Researcher: The binder covers a patch of strands and loops, running out to the C-terminal tail, on the molybdopterin synthase sulfur carrier subunit from Micrococcales.

Target: MNVRYFAAARAAAGVDEERFELSDGDTLASLLEAILAVERPEPPAGTPPLARILSRSSFLLNEVAVRDHAAALKPADVVDVLPPFAGG

Starting binder: DFVRAVRRAFLRRLRNLLRRNGINIPVDEDSEEPDQAIFARVLDGVSDKRVRRGIVALYKETIEIDAQ

The predicted pose of the binder on its target:
Amino acid sequence: MNVRYFAAARAAAGVDEERFELSDGDTLASLLEAILAVERPEPPAGTPPLARILSRSSFLLNEVAVRDHAAALKPADVVDVLPPFAGG
Amino acid sequence: DFVRAVRRAFLRRLRNLLRRNGINIPVDEDSEEPDQAIFARVLDGVSDKRVRRGIVALYKETIEIDAQ
């Protein structure tokens, strides 16, 4: 499955898009943990930590807003990480 | 200021997009409602996939401008 990063999330993650392999029972919550577990280069100066950005972001699952982090994920799913305006 | 101007422009464009498609979801360009709440509320009220894609595209464009 794929994660797409926008704006400040792209800067903090260091990539536009990432592929993650799913296990049975994987959810948005487990995906977010996997995203934070990735070893990444130091982000640009002034970029908030990715964990902080994710905590304030909206998420789309296949272009549908998802608030429930227990939402189940499938291999063809795409998650968009959309930070708020002005970082907040 | 710039952030407030960007947000107001987004909300105006969102309202116009909804009206153009005959959708009667209220969006006030001077709203103090959080950005994520407006976005979620509007998407929850729109079933037409083409309109939803337009709303998402508008939001994505706006956050990239704001990040400059």

Modeller: All structures and outcomes here are computed, not measured, and real binding may differ.

Researcher: Does changing tyrosine 59 to aspartate and isoleucine 63 to methionine make the binder less effective?

Modeller: Yes, far less effective, by prediction. Both original side chains, on binder helix 3, lie against target Leu82 and Phe85, and the tyrosine hydrogen-bonds to the target's Pro83 backbone. The variant cannot be placed reliably. Putting charge against this greasy patch is a plausible cause, but neither change is isolated.

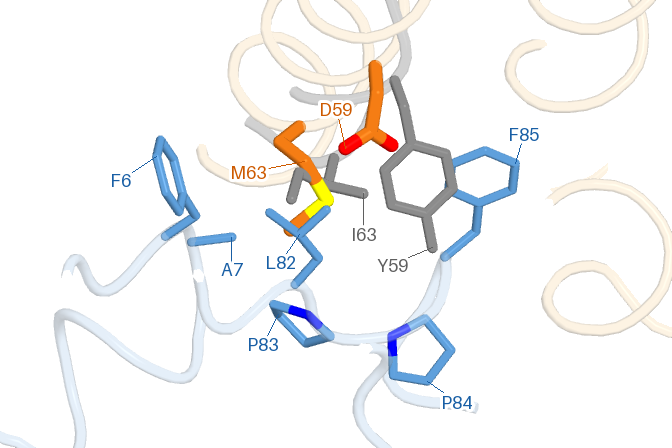
Tyrosine 59 to aspartate and isoleucine 63 to methionine, overlaid on the earlier pose near target Leu82 and Phe85, with old side chains gray, new ones orange and target residues blue. These views use one predicted model apiece and draw its polar contacts as dashes; the text goes by what most predictions agree on, which may be fewer bonds.

Researcher: Assume we change serine 31 to aspartate. Is binding predicted to drop?

Modeller: No, it's predicted to stay level. This loop position makes no lasting target contact either way, though binder Asp66 stops resting against target Ala86.

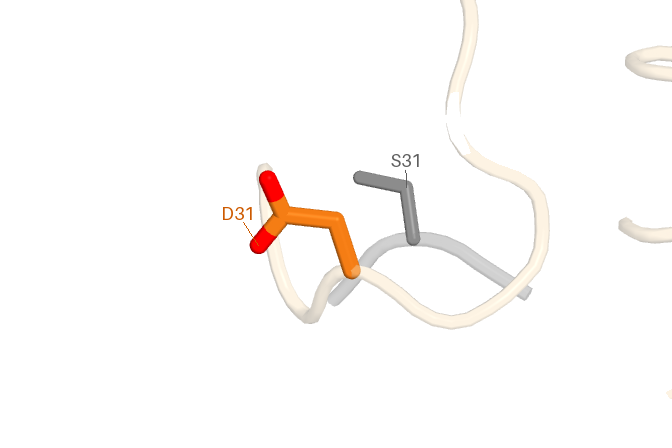
Serine 31 to aspartate, with the old binder overlaid on the new pose and no target residue nearby.

Researcher: True or false: phenylalanine 10 to tyrosine changes binding very little.

Modeller: True, as modelled. Either ring meets target Phe85, so the hydroxyl seems to add nothing.

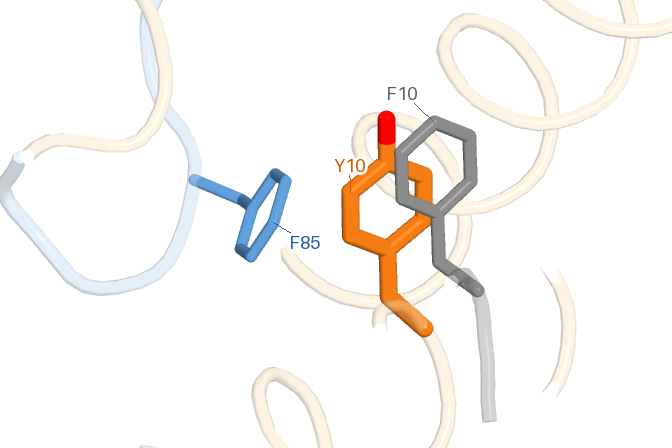
Phenylalanine 10 to tyrosine, beside target Phe85.

Researcher: With arginine 53 to histidine, does the binder become less sticky?

Modeller: No, it's predicted to be equally sticky. Both residues only graze target Glu63 from helix 3.

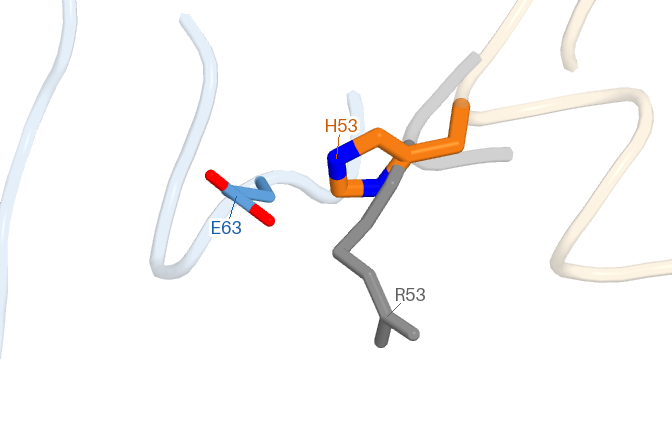
Arginine 53 to histidine, beside target Glu63.

Researcher: What about arginine 53 to tyrosine? Worth it?

Modeller: Not for binding; no change is expected. Tyrosine also just brushes target Glu63, suggesting that charge here matters little in this design.

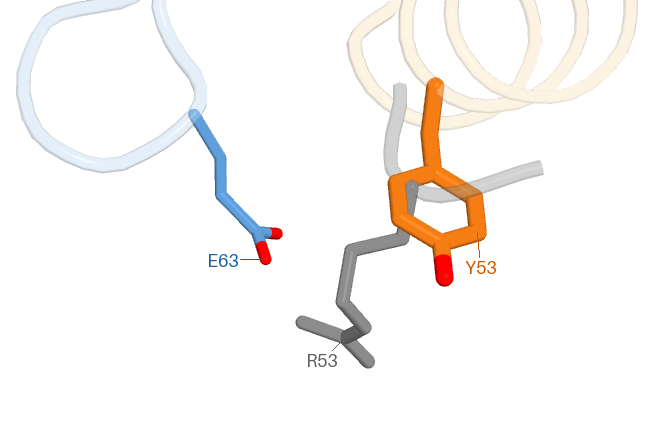
Arginine 53 to tyrosine, beside target Glu63.

Researcher: Does glutamate 64 to alanine make the binder less effective?

Modeller: No, equally effective in the prediction. The helix 3 glutamate touches target Ala7, hydrogen-bonds to its backbone and forms a salt bridge with target Arg10. Alanine loses all this, so those bonds may barely repay the cost of shedding water.

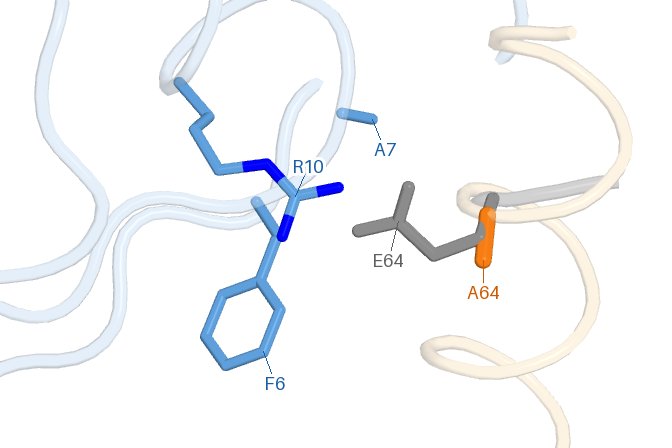
Glutamate 64 to alanine, near target Ala7 and Arg10.

Researcher: Suppose we change glutamine 36 to aspartate. Does predicted binding drop?

Modeller: No, it's predicted to hold. The helix 2 glutamine hydrogen-bonds to the target's Arg56 backbone, while aspartate only skims target Arg56 and Ser58. That bond appears dispensable.

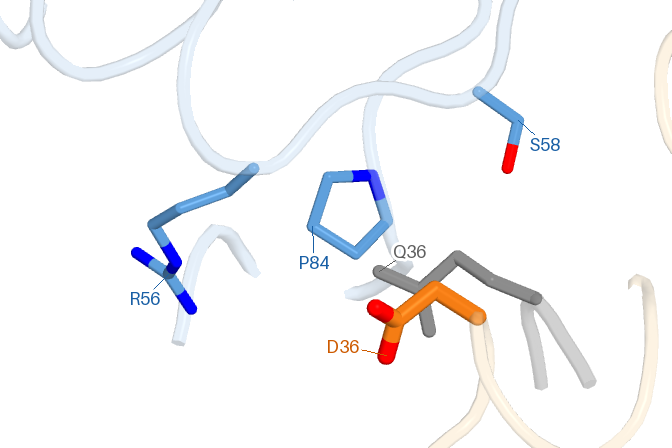
Glutamine 36 to aspartate, near target Arg56, Ser58 and Pro84.

Researcher: True or false: lysine 60 to histidine makes little difference.

Modeller: False; predicted binding deteriorates. From helix 3, lysine lies along target Phe6 and Leu82 and pairs with target Asp80, despite the target's positive Arg4 nearby. The histidine variant has no dependable placement. Shorter and mostly neutral, histidine probably cannot replace that salt bridge.

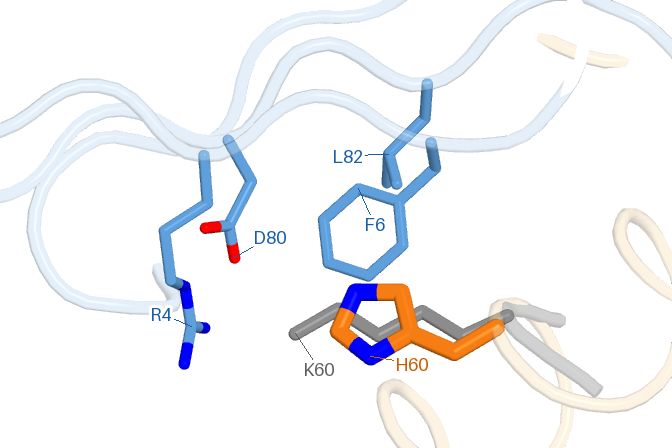
Lysine 60 to histidine, among target Arg4, Phe6, Asp80 and Leu82.

Researcher: With alanine 40 to leucine and valine 56 to isoleucine, is the binder less sticky?

Modeller: No, it's predicted to be far stickier, and this becomes the current lead. On helix 2, position 40 trades contact with target Arg67 for target Ser58. On helix 3, Ile56 keeps target Leu60 and also reaches target Glu63.

Binder Gln36 gains hydrogen bonds to the target's Ser58 and Leu82 backbone, plus contact with its Pro84, while binder Arg7 leaves target Phe85. Larger hydrophobic side chains may seat the helices better, though neither change can be credited alone.

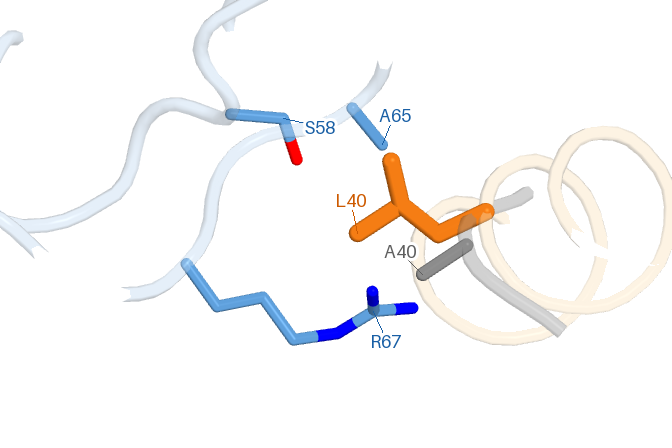
Alanine 40 to leucine, near target Ser58, Ala65 and Arg67.

Researcher: Consider aspartate 44 to tryptophan with arginine 52 to lysine. Worth it?

Modeller: Probably not; binding is predicted to fall. On helix 2, tryptophan rests against target Ala65 and Arg67 but gives up aspartate's salt bridge to that arginine. On helix 3, lysine loses Arg52's hydrogen bond to the target's Glu63 backbone. Either loss could be responsible.

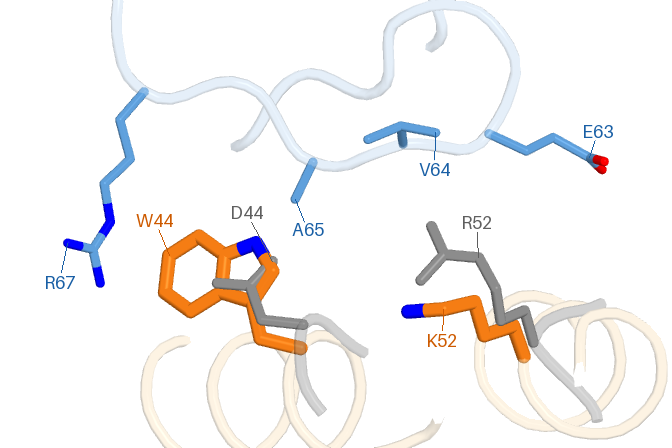
Aspartate 44 to tryptophan and arginine 52 to lysine, near target Glu63, Ala65 and Arg67.

Researcher: Does leucine 43 to aspartate make the binder less effective?

Modeller: Yes, far less, by prediction. This helix 2 leucine lightly touches target Leu60, Glu63 and Ala65; aspartate settles against that alanine. Binder Gln36 loses its added contacts, although binder Arg7 and Asp35 gain some on the target's tail. A charge in this partly hydrophobic spot may shift the helix.

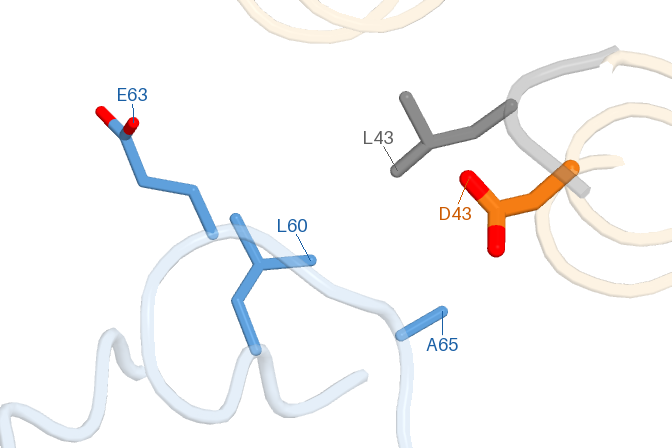
Leucine 43 to aspartate, near target Leu60, Glu63 and Ala65.

Researcher: Assume aspartate 35 to glycine is introduced. Is binding predicted to drop?

Modeller: No, it's predicted to rise, and the change joins the current lead. At the start of helix 2, aspartate leans on target Phe85, whereas glycine just brushes target Phe85, Gly87 and Gly88. Binder Arg7 gains a hydrogen bond to the target's Gly87 backbone, and binder Pro34 meets target Gly88. Removing bulk and negative charge may let the tail approach.

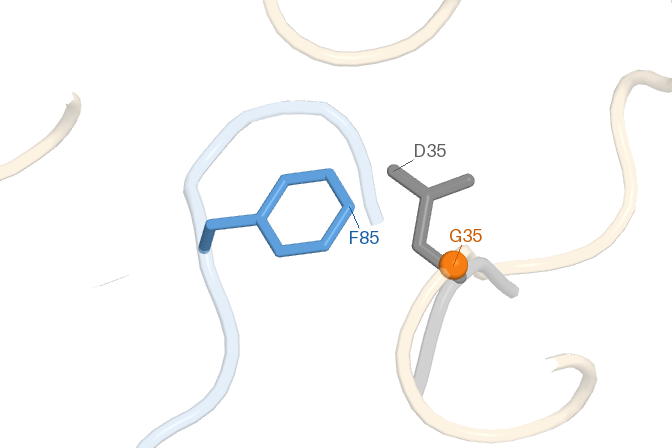
Aspartate 35 to glycine, beside target Phe85.

Researcher: True or false: against the current lead, lysine 60 to asparagine changes binding very little.

Modeller: False; computed binding weakens. Asparagine keeps target Phe6 but loses target Leu82 and the salt bridge to target Asp80. As with histidine, the position seems to need length and positive charge.

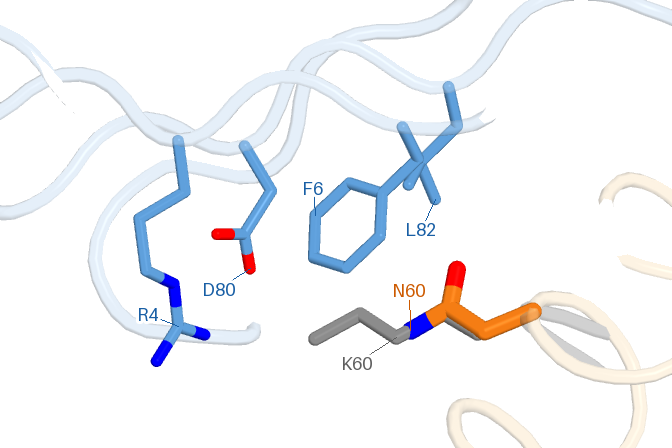
Lysine 60 to asparagine, among target Arg4, Phe6, Asp80 and Leu82.

Researcher: With arginine 53 to lysine and glutamate 64 to aspartate, does the binder become less sticky?

Modeller: Yes, less sticky, as modelled. In the current lead, Arg53 lies against target Glu63 and forms a salt bridge with it; lysine keeps only the bridge. Asp64 retains the bonds to target Ala7 and Arg10 but no longer nestles against that alanine. Looser packing may matter, but both positions tolerate changes in earlier rounds, so the cause is uncertain.

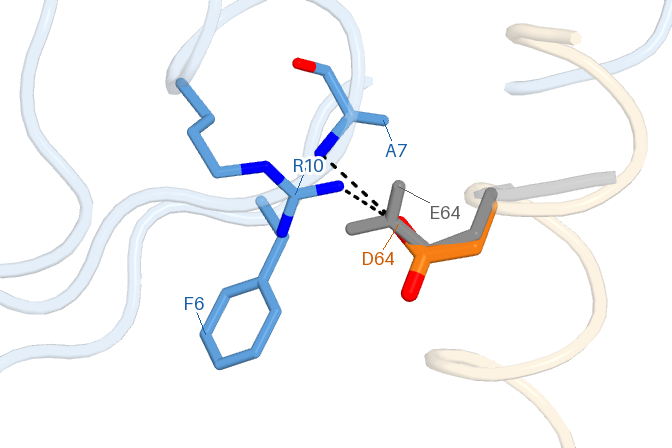
Glutamate 64 to aspartate, near target Ala7 and Arg10.

Researcher: How about glutamine 36 to aspartate, now on the current lead? Worth it?

Modeller: Not for binding; little change is expected. Aspartate keeps target Pro84 but loses the hydrogen bonds to target Arg56, Ser58 and Leu82, and binder Pro34 leaves target Gly88. The contacts don't explain this tolerance.

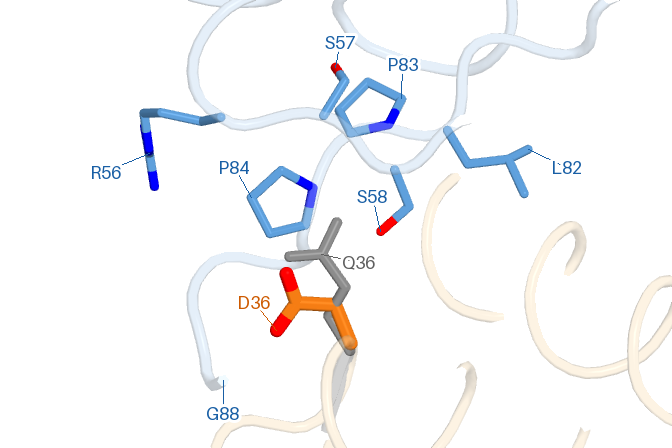
Glutamine 36 to aspartate, near target Arg56, Ser58, Leu82 and Pro84.

Researcher: Does aspartate 44 to threonine make the binder less effective?

Modeller: No, it's predicted to be equally effective. Threonine has no stable target contact, so the salt bridge to target Arg67 looks optional. Its loss alone probably doesn't explain the tryptophan round.

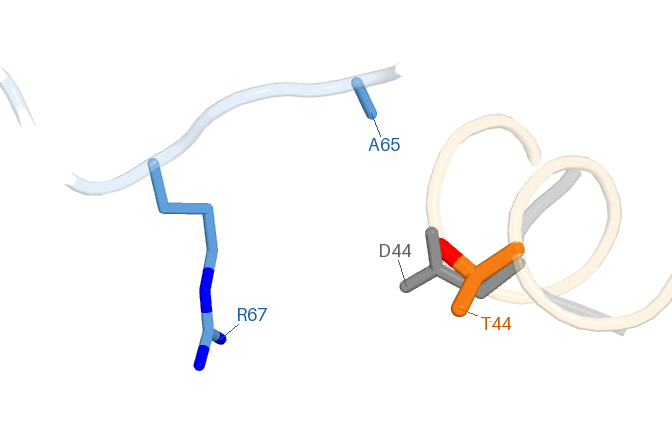
Aspartate 44 to threonine, near target Ala65 and Arg67.

Researcher: Suppose we change threonine 62 to alanine. Does predicted binding drop?

Modeller: No, it's predicted to rise, and the change is kept. Both residues touch target Phe85 from helix 3. Binder Arg7 loses its bond to target Gly87, and binder Asp66 no longer rests against target Ala86, so the contacts don't explain the gain. Alanine favors helices more than threonine does, which may help.

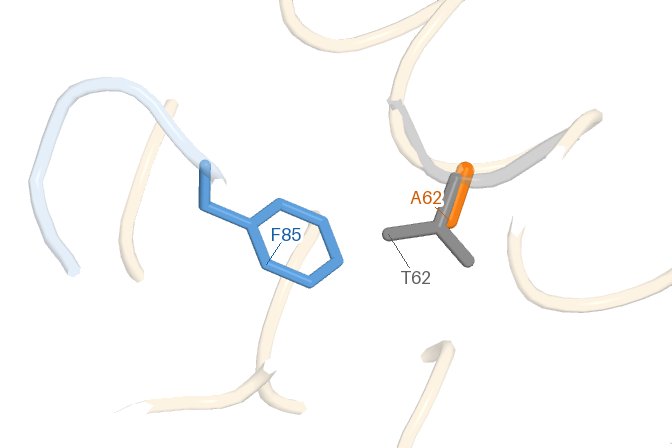
Threonine 62 to alanine, beside target Phe85.

Researcher: True or false: proline 34 to serine with glutamine 36 to asparagine changes little.

Modeller: False; predicted binding deteriorates sharply. Serine loses the loop proline's faint contact with target Gly88. Asparagine keeps target Ser58 and Pro84 but loses the backbone bonds to target Arg56 and Leu82. Since aspartate at 36 is tolerated without those bonds, losing proline's rigidity is a suspect, though it isn't tested alone.

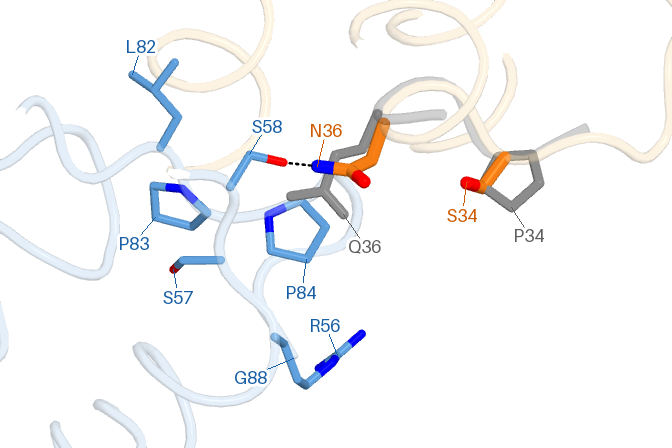
Proline 34 to serine and glutamine 36 to asparagine, near target Arg56, Ser58, Pro84 and Gly88.

Researcher: Which design ranks best overall?

Modeller: The one combining aspartate 35 to glycine, alanine 40 to leucine, valine 56 to isoleucine and threonine 62 to alanine. It is predicted to bind far better than the start, with a confidently modelled interface.

Its sequence: DFVRAVRRAFLRRLRNLLRRNGINIPVDEDSEEPGQAIFLRVLDGVSDKRVRRGIIALYKEAIEIDAQ

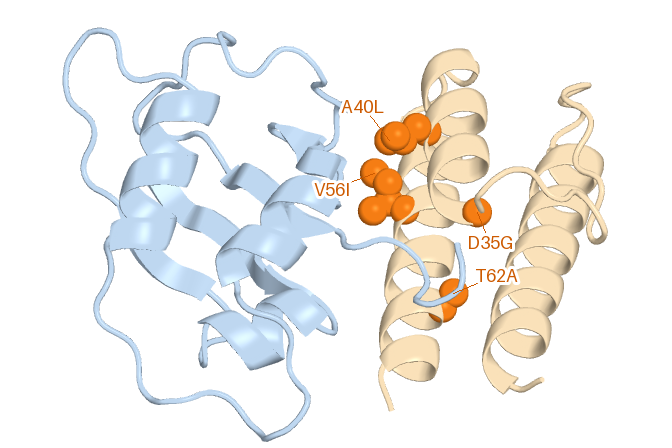
The final complex, with the target pale blue, the binder pale orange and side chains that differ from the start as orange spheres.

Researcher: So what does this target want from a binder?

Modeller: The predictions favor hydrophobic cover for target Leu82 and Phe85, supplied by binder Phe10, Phe39, Tyr59 and Ile63, with the binder's long, positive Lys60 reaching target Asp80. They also favor binder Leu40 and Ile56 together, against target Ser58 and Leu60, and small residues by the target's tail: glycine at binder position 35 and alanine at 62.

The binder's polar contacts at 36, 44 and 64 each look dispensable in the designs where they are changed alone. The predictions argue against aspartate at 43, shorter neutral residues at 60, and the paired changes tried at 59 and 63, 34 and 36, 44 and 52, and 53 and 64.